# Fitting a nanobody to a bacterial OB-fold surface

How does a binder grip a surface rich in exposed backbone and polar side chains? Burying these groups costs them their hydrogen bonds to water, so the binder must offer replacements while covering the nonpolar patches between them. That is the problem at this site on an OB-fold domain-containing protein from a Verrucomicrobiota bacterium.

Target: MKAASFAISVALWLLSPALSQAQQPVPVTEAGQHVGQDVLVHGTVENVQLQQDGNLRISFTETNQPDGFSALIVKGTGLDADPRLTFLPKHEMQLQGKVEMDGGRPEIKVTSRDQIVKPPEWQK

Starting nanobody: QVQLVETGGGLVQPGGSLKLSCAASGSTFSIIGMGWYRQAPGKQRELVATMIFNGSTNSEDSVKGRFTISRDNAKNTVYLQMNSLKPEDTAVYYCNAWNYNESGKQYWGQGTQVTVSS

The two are predicted to dock like this:
């Protein structure tokens, strides 16, 4: 354990860091610094709007300018027809995904419910 | 204020079919989606099938291929065609309607009983 402790400490490190390092959310205001990276972002949802192309755009209070980060719920994934999205406005959201640029705007495409880490989903 | 009225529930044998209807009335101009939840005794209410007015749908895996959600052209009525019914589908089925643009409000019907038994 002491000299061989390095092996157990490494294993404990691998078991423990998930709580700290894997769960380090990036503010949506900084998402543009992570283009091409799969990150966990957080921000306060401003609204969810149906777009003309059928996708749903989630805007955030912290990034409500034209080139600010947004999330895009892709049409036809089933998540776009999930009424639990009605609980997002005015609440914090944590979203896992790859940050991409679309027309100068950083965004994460949402194609799976598992990408939404917060709020925890629930049904009414 | 939106009011939802479900019809079409009843008693049916396993393997049978039912078609549920939900009519929305009141301030319906802002509704973007409608659908169905169900609640069996002692269980939590669960999503069954939903759709938004652009035609996109969502459904629970256990009902895929058996249940079909559809909507009339007026967009005020949604249907749930339930085929190949199983005893496990026994529940109160609730109609649901929502709009993201109205601060995320959801509206609920009173429910209609579906009982599948021999």

All structures and binding effects here are computed predictions, not experimental findings. Numbering is sequential along each chain and follows no antibody scheme.

Initially, the binder's CDR2 lies along target Gly76 to Pro83, its framework Tyr37 meets target Pro83, and its CDR3 reaches from target Val48 to Thr86. Each candidate is made from the best design so far, the incumbent, and compared with it.

## 1. p.Trp98Leu

The change p.Trp98Leu is predicted to weaken binding greatly. In CDR3, binder Trp98 rests against target Ala81, Pro83 and Thr86. With leucine, the complex cannot be modelled reliably, plausibly because a small branched side chain cannot cover the same surface as a broad indole. The starting design stays.

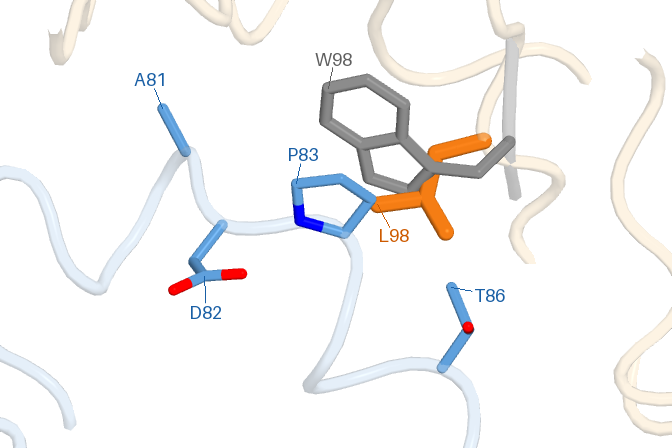
The p.Trp98Leu variant overlaid on the earlier pose, with the old side chain gray, the new one orange, and target Ala81, Pro83 and Thr86 blue. Dashes in these pictures mark polar contacts in a single prediction; the description keeps to bonds found in a majority of the models.

## 2. p.Asn101Gly

The predicted outcome of p.Asn101Gly is improved engagement of the target. Binder Asn101 in CDR3 only grazes target Val48 and Gln49, whereas glycine makes a backbone-to-backbone hydrogen bond with Val48. The backbone of binder Glu102 also bonds to target Asn47, and binder Gln106 settles against target Pro83. Lacking a side chain, glycine probably lets the loop approach the target strand. This candidate becomes the incumbent.

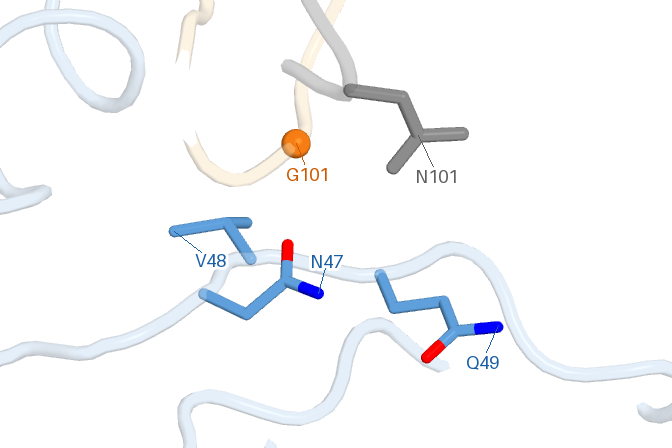
The p.Asn101Gly change beside target Asn47, Val48 and Gln49.

## 3. p.Asn54Thr + p.Asn58Tyr + p.Glu102Ile

Given p.Asn54Thr + p.Asn58Tyr + p.Glu102Ile, the candidate is expected to surpass the incumbent in binding. In CDR2, binder Thr54 meets target Leu50, where the incumbent's asparagine has no stable partner. Binder Tyr58 keeps contact with target Gly78 but not Ala81, and binder Ile102 retains the packing and backbone bond with target Asn47. Added nonpolar surface may help, but no single change can take the credit. All three carry forward.

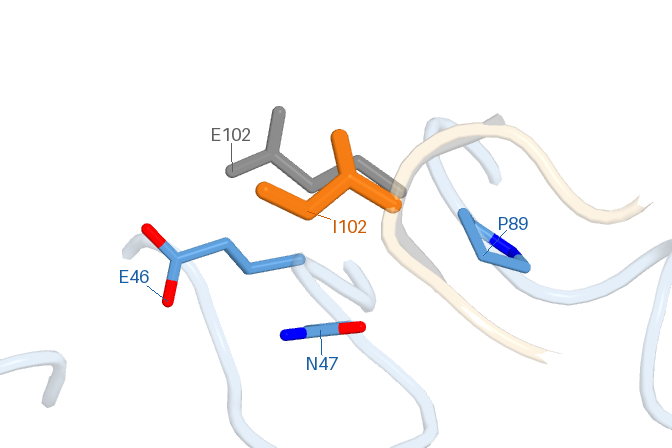
The p.Glu102Ile change near target Glu46, Asn47 and Pro89.

## 4. p.Gly101Arg

The modelled effect of p.Gly101Arg is much reduced engagement relative to the incumbent. Arginine loses the backbone bond to target Val48, and binder Ile102 leaves target Asn47. The loop finds other contacts, including binder Ser103 with target Pro89 and binder Gly104 with target Thr86, but these do not compensate. A bulky side chain seems to displace the loop from the strand, so glycine stays.

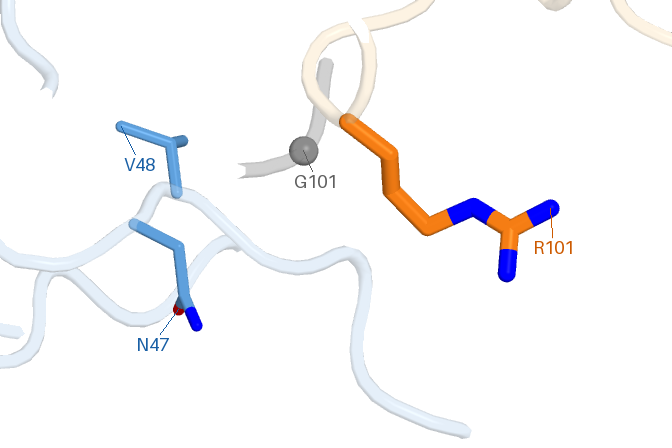
The p.Gly101Arg change with target Asn47 and Val48.

## 5. p.Phe29Ser + p.Tyr100Phe + p.Ser103Asn

Together, p.Phe29Ser + p.Tyr100Phe + p.Ser103Asn have essentially no effect on predicted binding. Binder position 29 in CDR1 has no lasting contact either way. Binder Phe100 keeps tyrosine's packing against target Val48, Leu56, Leu85 and Thr86, but lacks the hydroxyl that bonds to the backbone of Asp80 and Asp82. Binder Asn103 gains a hydrogen bond to target Lys90. Gains and losses may cancel, or each may be small. The incumbent stands.

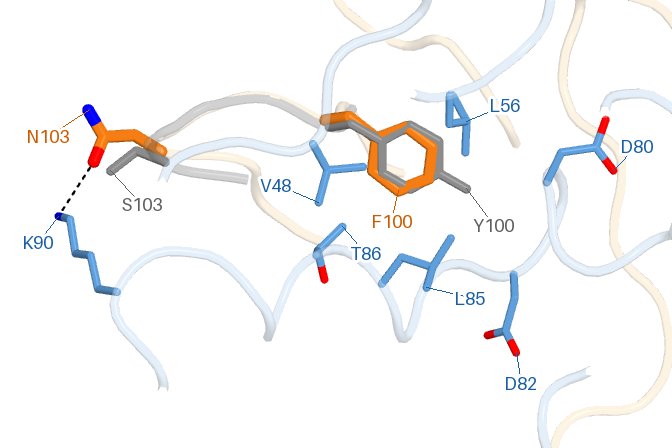
The p.Tyr100Phe + p.Ser103Asn changes among target Val48, Leu56, Asp80, Asp82 and Lys90.

## 6. p.Ile32Asn + p.Ser103Asn + p.Gln106His

For p.Ile32Asn + p.Ser103Asn + p.Gln106His, the computed outcome is a gain in engagement. In CDR1, binder Asn32 sits against target Leu50, which the incumbent's isoleucine only brushes. Binder His106 gives up glutamine's bond to the target Pro83 backbone and packs against that proline, while still bonding to target Thr86. An imidazole suits such a spot, offering both a flat face and polar nitrogens. Binder Asn103 hardly reaches target Lys90 here. The contributions cannot be separated, and all three changes enter the incumbent.

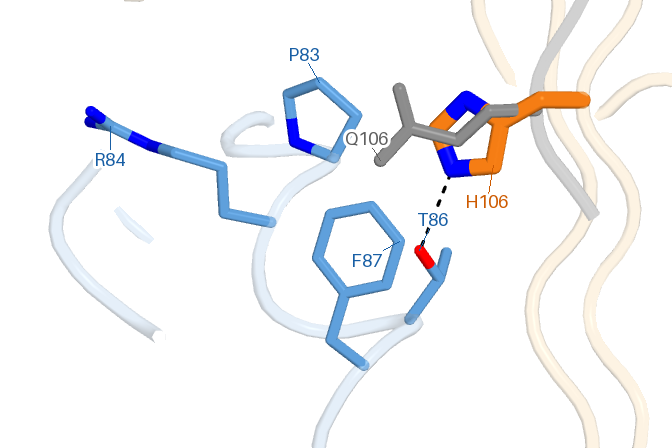
The p.Gln106His change beside target Pro83, Arg84, Thr86 and Phe87.

## 7. p.Thr50Met + p.Trp98Ala + p.Ile102Gln

With p.Thr50Met + p.Trp98Ala + p.Ile102Gln, binding is expected to fall far short of the incumbent's. Binder Met50 in CDR2 still touches target Pro83 but lacks threonine's hydrogen bond to the Ala81 backbone. Binder Ala98 loses the indole's packing, and binder Gln102 slips from target Asn47. The disturbance spreads, as binder Tyr37 leaves target Pro83. Losing tryptophan is a likely cause, given candidate 1, though the other changes may contribute. None is kept.

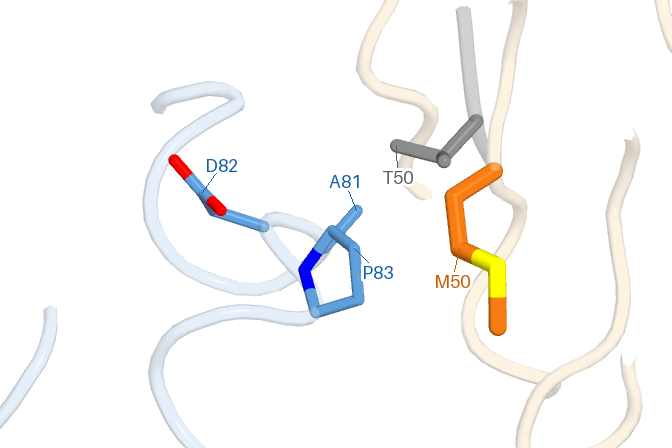
The p.Thr50Met change next to target Ala81, Asp82 and Pro83.

## 8. p.Ile52Pro + p.Asn32Arg + p.Trp98Arg

Under p.Ile52Pro + p.Asn32Arg + p.Trp98Arg, predicted engagement drops sharply. No dependable bound arrangement emerges, so only the old contacts guide us. Binder Ile52 normally lies against target Asp80 and Ala81, and proline may distort CDR2 there. The arginines bring charge to positions facing nonpolar target Leu50 and Pro83. The incumbent is unchanged.

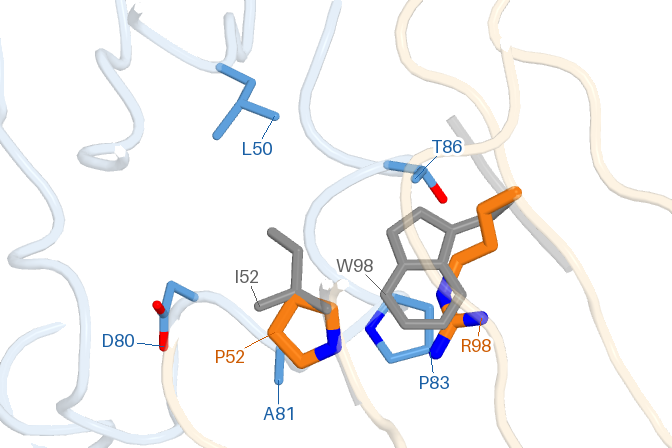
The p.Trp98Arg + p.Ile52Pro changes overlaid on the earlier pose, with target Leu50, Asp80, Ala81 and Pro83.

## 9. p.Ile52Thr + p.Tyr58His + p.Ile102Gln

The combination p.Ile52Thr + p.Tyr58His + p.Ile102Gln greatly weakens predicted binding. The smaller binder Thr52 keeps target Ala81 but loses Asp80. In the current incumbent, binder Tyr58 covers target Gly78 and Ala81 and hydrogen-bonds to Arg84 and Arg113; histidine misses Arg84. Binder Gln102 preserves the contacts with target Asn47, while binder Asn32 leaves target Leu50. Shorter CDR2 side chains may explain the loss, and the candidate is dropped.

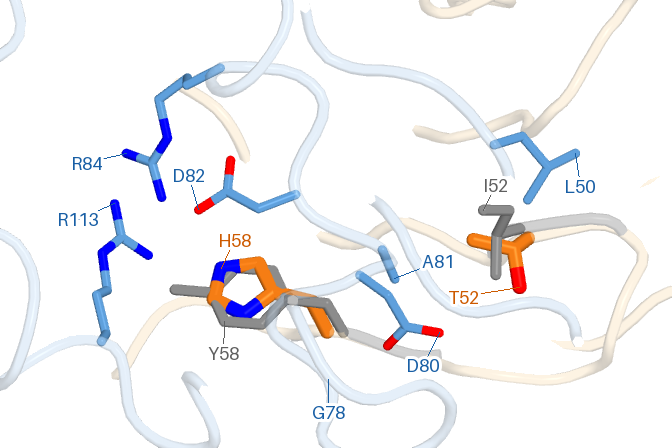
The p.Tyr58His + p.Ile52Thr changes with target Asp80, Ala81, Arg84 and Arg113.

## 10. p.Ser56Arg + p.Tyr58Pro + p.Gly101Trp

The predicted outcome of p.Ser56Arg + p.Tyr58Pro + p.Gly101Trp is a large loss of engagement. In the incumbent, binder Ser56 hydrogen-bonds to target Asp80 and the Gly76 backbone. This candidate replaces that serine, the tyrosine that reaches the target arginines, and the glycine paired with target Val48. Its placement is too uncertain to apportion blame, and it is set aside.

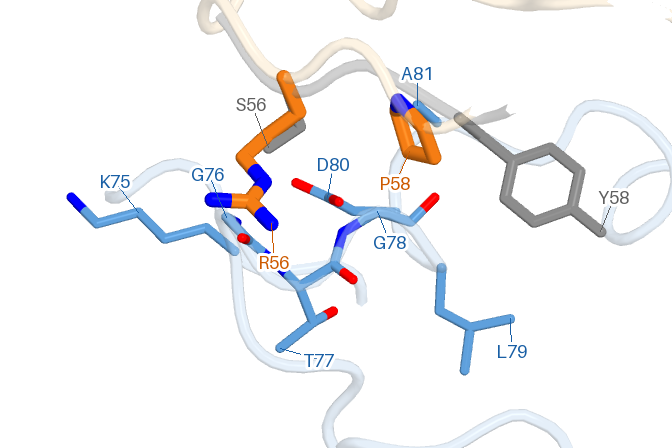
The p.Tyr58Pro + p.Ser56Arg changes overlaid on the earlier pose, along target Lys75 to Ala81.

## 11. p.Ser56Lys

Given p.Ser56Lys, the candidate is expected to bind far less well than the incumbent. Lysine leans on target Gly76 but loses serine's hydrogen bonds to Gly76 and Asp80, and binder His106 stops packing against target Thr86. No salt bridge to target Asp80 appears: a nearby opposite charge helps little without suitable geometry. A long cationic side chain seems poorly accommodated, so serine stays.

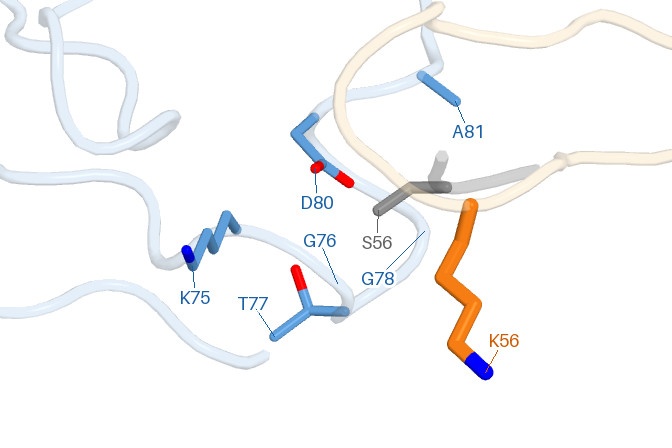
The p.Ser56Lys change near target Lys75, Gly76 and Asp80.

## 12. p.Ser56Phe + p.Asn99Tyr + p.Tyr100Phe

With p.Ser56Phe + p.Asn99Tyr + p.Tyr100Phe, modelled engagement is comparable to the incumbent's. Binder Phe56 exchanges serine's hydrogen bonds for packing against target Lys75 and Gly76, so losing those bonds may not fully explain the lysine result. Binder position 99 still only skims target Thr86. Binder Phe100 again keeps its packing without the hydroxyl's bonds, suggesting that the ring matters most. The incumbent is retained.

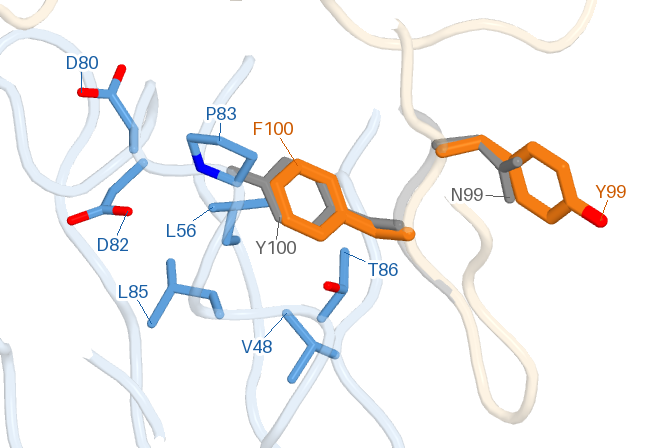
The p.Tyr100Phe + p.Asn99Tyr changes among target Val48, Leu56, Asp80, Asp82 and Thr86.

## 13. p.Ser56Tyr + p.Tyr58Phe + p.Asn96Ser

The set p.Ser56Tyr + p.Tyr58Phe + p.Asn96Ser is predicted to weaken binding severely. Binder Tyr56 packs much as phenylalanine does. Binder Phe58 touches target Gly78, Ala81 and Arg113 but cannot hydrogen-bond to the arginines, and binder Ser96 loses a faint contact with target Pro83. The missing hydroxyl at binder position 58 is a reasonable suspect, although it is not tested alone. Nothing carries forward.

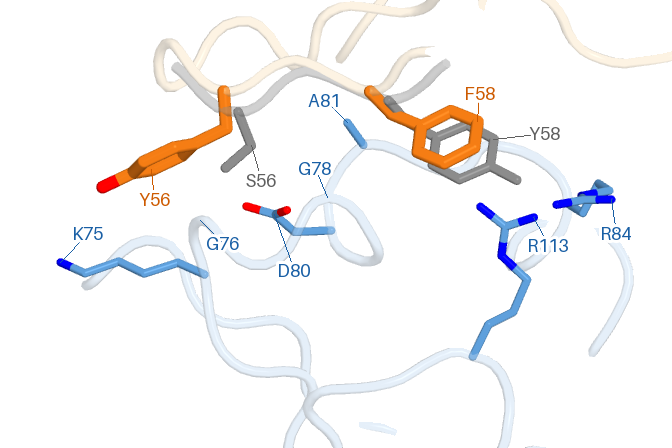
The p.Ser56Tyr + p.Tyr58Phe changes with target Lys75, Gly76, Arg84 and Arg113.

## 14. p.Trp98Tyr + p.Asn99Tyr + p.Ile102Asp

The computed outcome of p.Trp98Tyr + p.Asn99Tyr + p.Ile102Asp is a steep loss of engagement. Binder Tyr98 keeps target Pro83 and bonds to the Ala81 backbone, but no longer reaches Thr86. Binder Tyr99 remains peripheral. The backbone bonds from binder positions 101 and 102 to target Val48 and Asn47 disappear. The smaller ring, the new charge or their combination may unseat CDR3. The incumbent holds.

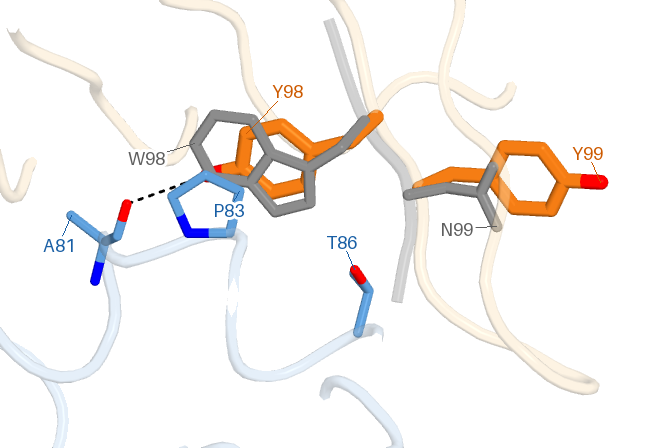
The p.Trp98Tyr + p.Asn99Tyr changes beside target Ala81, Pro83 and Thr86.

## 15. p.Tyr58Pro

Given p.Tyr58Pro, binding is expected to fall short of the incumbent's. Proline still lies against target Gly78 and Ala81, and binder Thr50 gains packing on that alanine, but the hydrogen bonds to target Arg84 and Arg113 vanish. This isolated change supports a role for tyrosine's polar reach, though proline may also strain the backbone. Tyrosine stays.

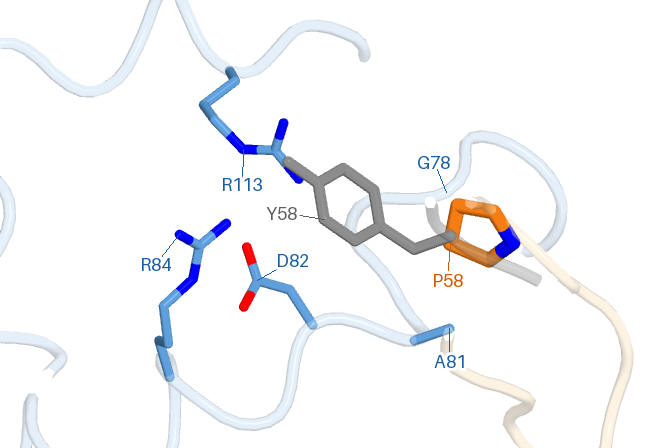
The p.Tyr58Pro change near target Gly78, Ala81, Arg84 and Arg113.

## 16. p.Asn99Asp + p.Gly101Asn + p.His106Gln

The effect of p.Asn99Asp + p.Gly101Asn + p.His106Gln is a large reduction in predicted engagement. Binder Asp99 scarcely meets target Thr86. Binder Asn101 bonds to the backbone of target Leu50 instead of Val48, and binder Ile102 loses its bond to target Asn47. Binder Gln106 hydrogen-bonds to target Pro83 and Thr86, but its packing shifts to Phe87. Disrupted backbone pairing probably contributes, and the changes are discarded.

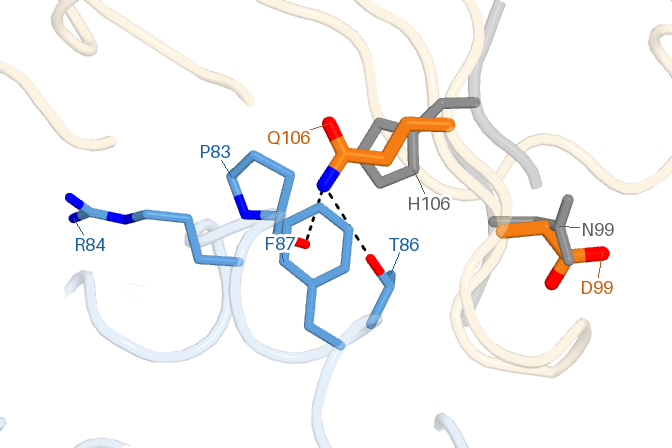
The p.His106Gln + p.Asn99Asp changes with target Pro83, Thr86 and Phe87.

## 17. p.Tyr58Asn + p.Ile102Asp + p.Asn103Tyr

Together, p.Tyr58Asn + p.Ile102Asp + p.Asn103Tyr weaken predicted binding. Binder Asn58 keeps target Ala81 and Arg113 but loses Gly78 and Arg84. Binder Asp102 holds the backbone bond to target Asn47 without isoleucine's packing, and binder Tyr103 finds no stable partner. Binder His106 also loses packing against target Thr86. Several small losses may add up, and the incumbent remains.

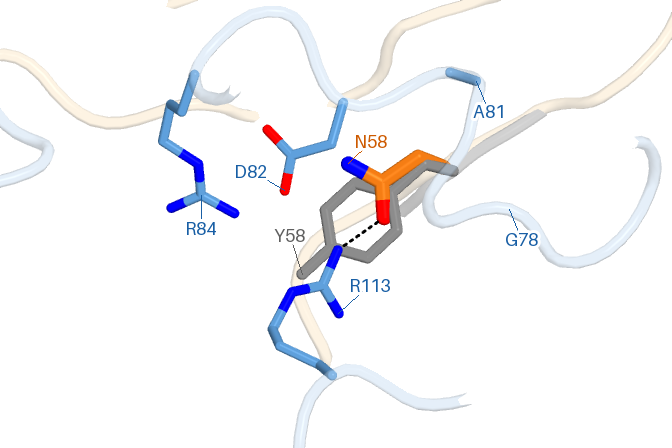
The p.Tyr58Asn change beside target Gly78, Ala81, Arg84 and Arg113.

## What this target wants

Candidate 6 is the best design overall, with a confidently modelled interface and far better predicted binding than the start. It carries p.Ile32Asn + p.Asn54Thr + p.Asn58Tyr + p.Asn101Gly + p.Glu102Ile + p.Ser103Asn + p.Gln106His.

Final nanobody: QVQLVETGGGLVQPGGSLKLSCAASGSTFSINGMGWYRQAPGKQRELVATMIFTGSTYSEDSVKGRFTISRDNAKNTVYLQMNSLKPEDTAVYYCNAWNYGINGKHYWGQGTQVTVSS

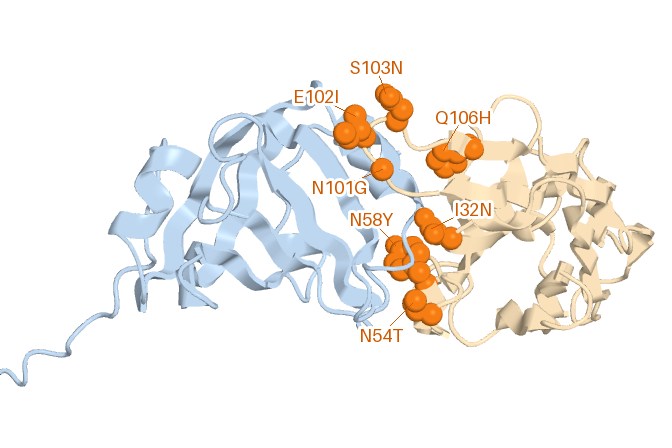
The whole final complex, with the target pale blue, the binder pale orange and side chains that differ from the start as orange spheres.

The predictions favor a binder that surrounds target Pro83. Binder Trp98 supplies the broad aromatic face, supported by Tyr37, Leu47, Thr50 and His106. Binder position 100 suits an aromatic ring against target Val48 and Leu56, with the hydroxyl apparently optional. Glycine is favored at binder position 101, where it pairs with the target Val48 backbone, while binder Ile102 holds target Asn47.

On the polar side, the predictions favor binder Tyr58 reaching target Arg84 and Arg113, alongside a salt bridge from binder framework Glu60 to Arg84. Binder Ile52 covers target Asp80 and Ala81. Serine suits binder position 56, although phenylalanine is tolerated in one combination.

In the binder, the predictions argue against shrinking Trp98, adding a side chain at 101, placing a long cation at 56, or giving up the hydroxyl-bearing ring at 58.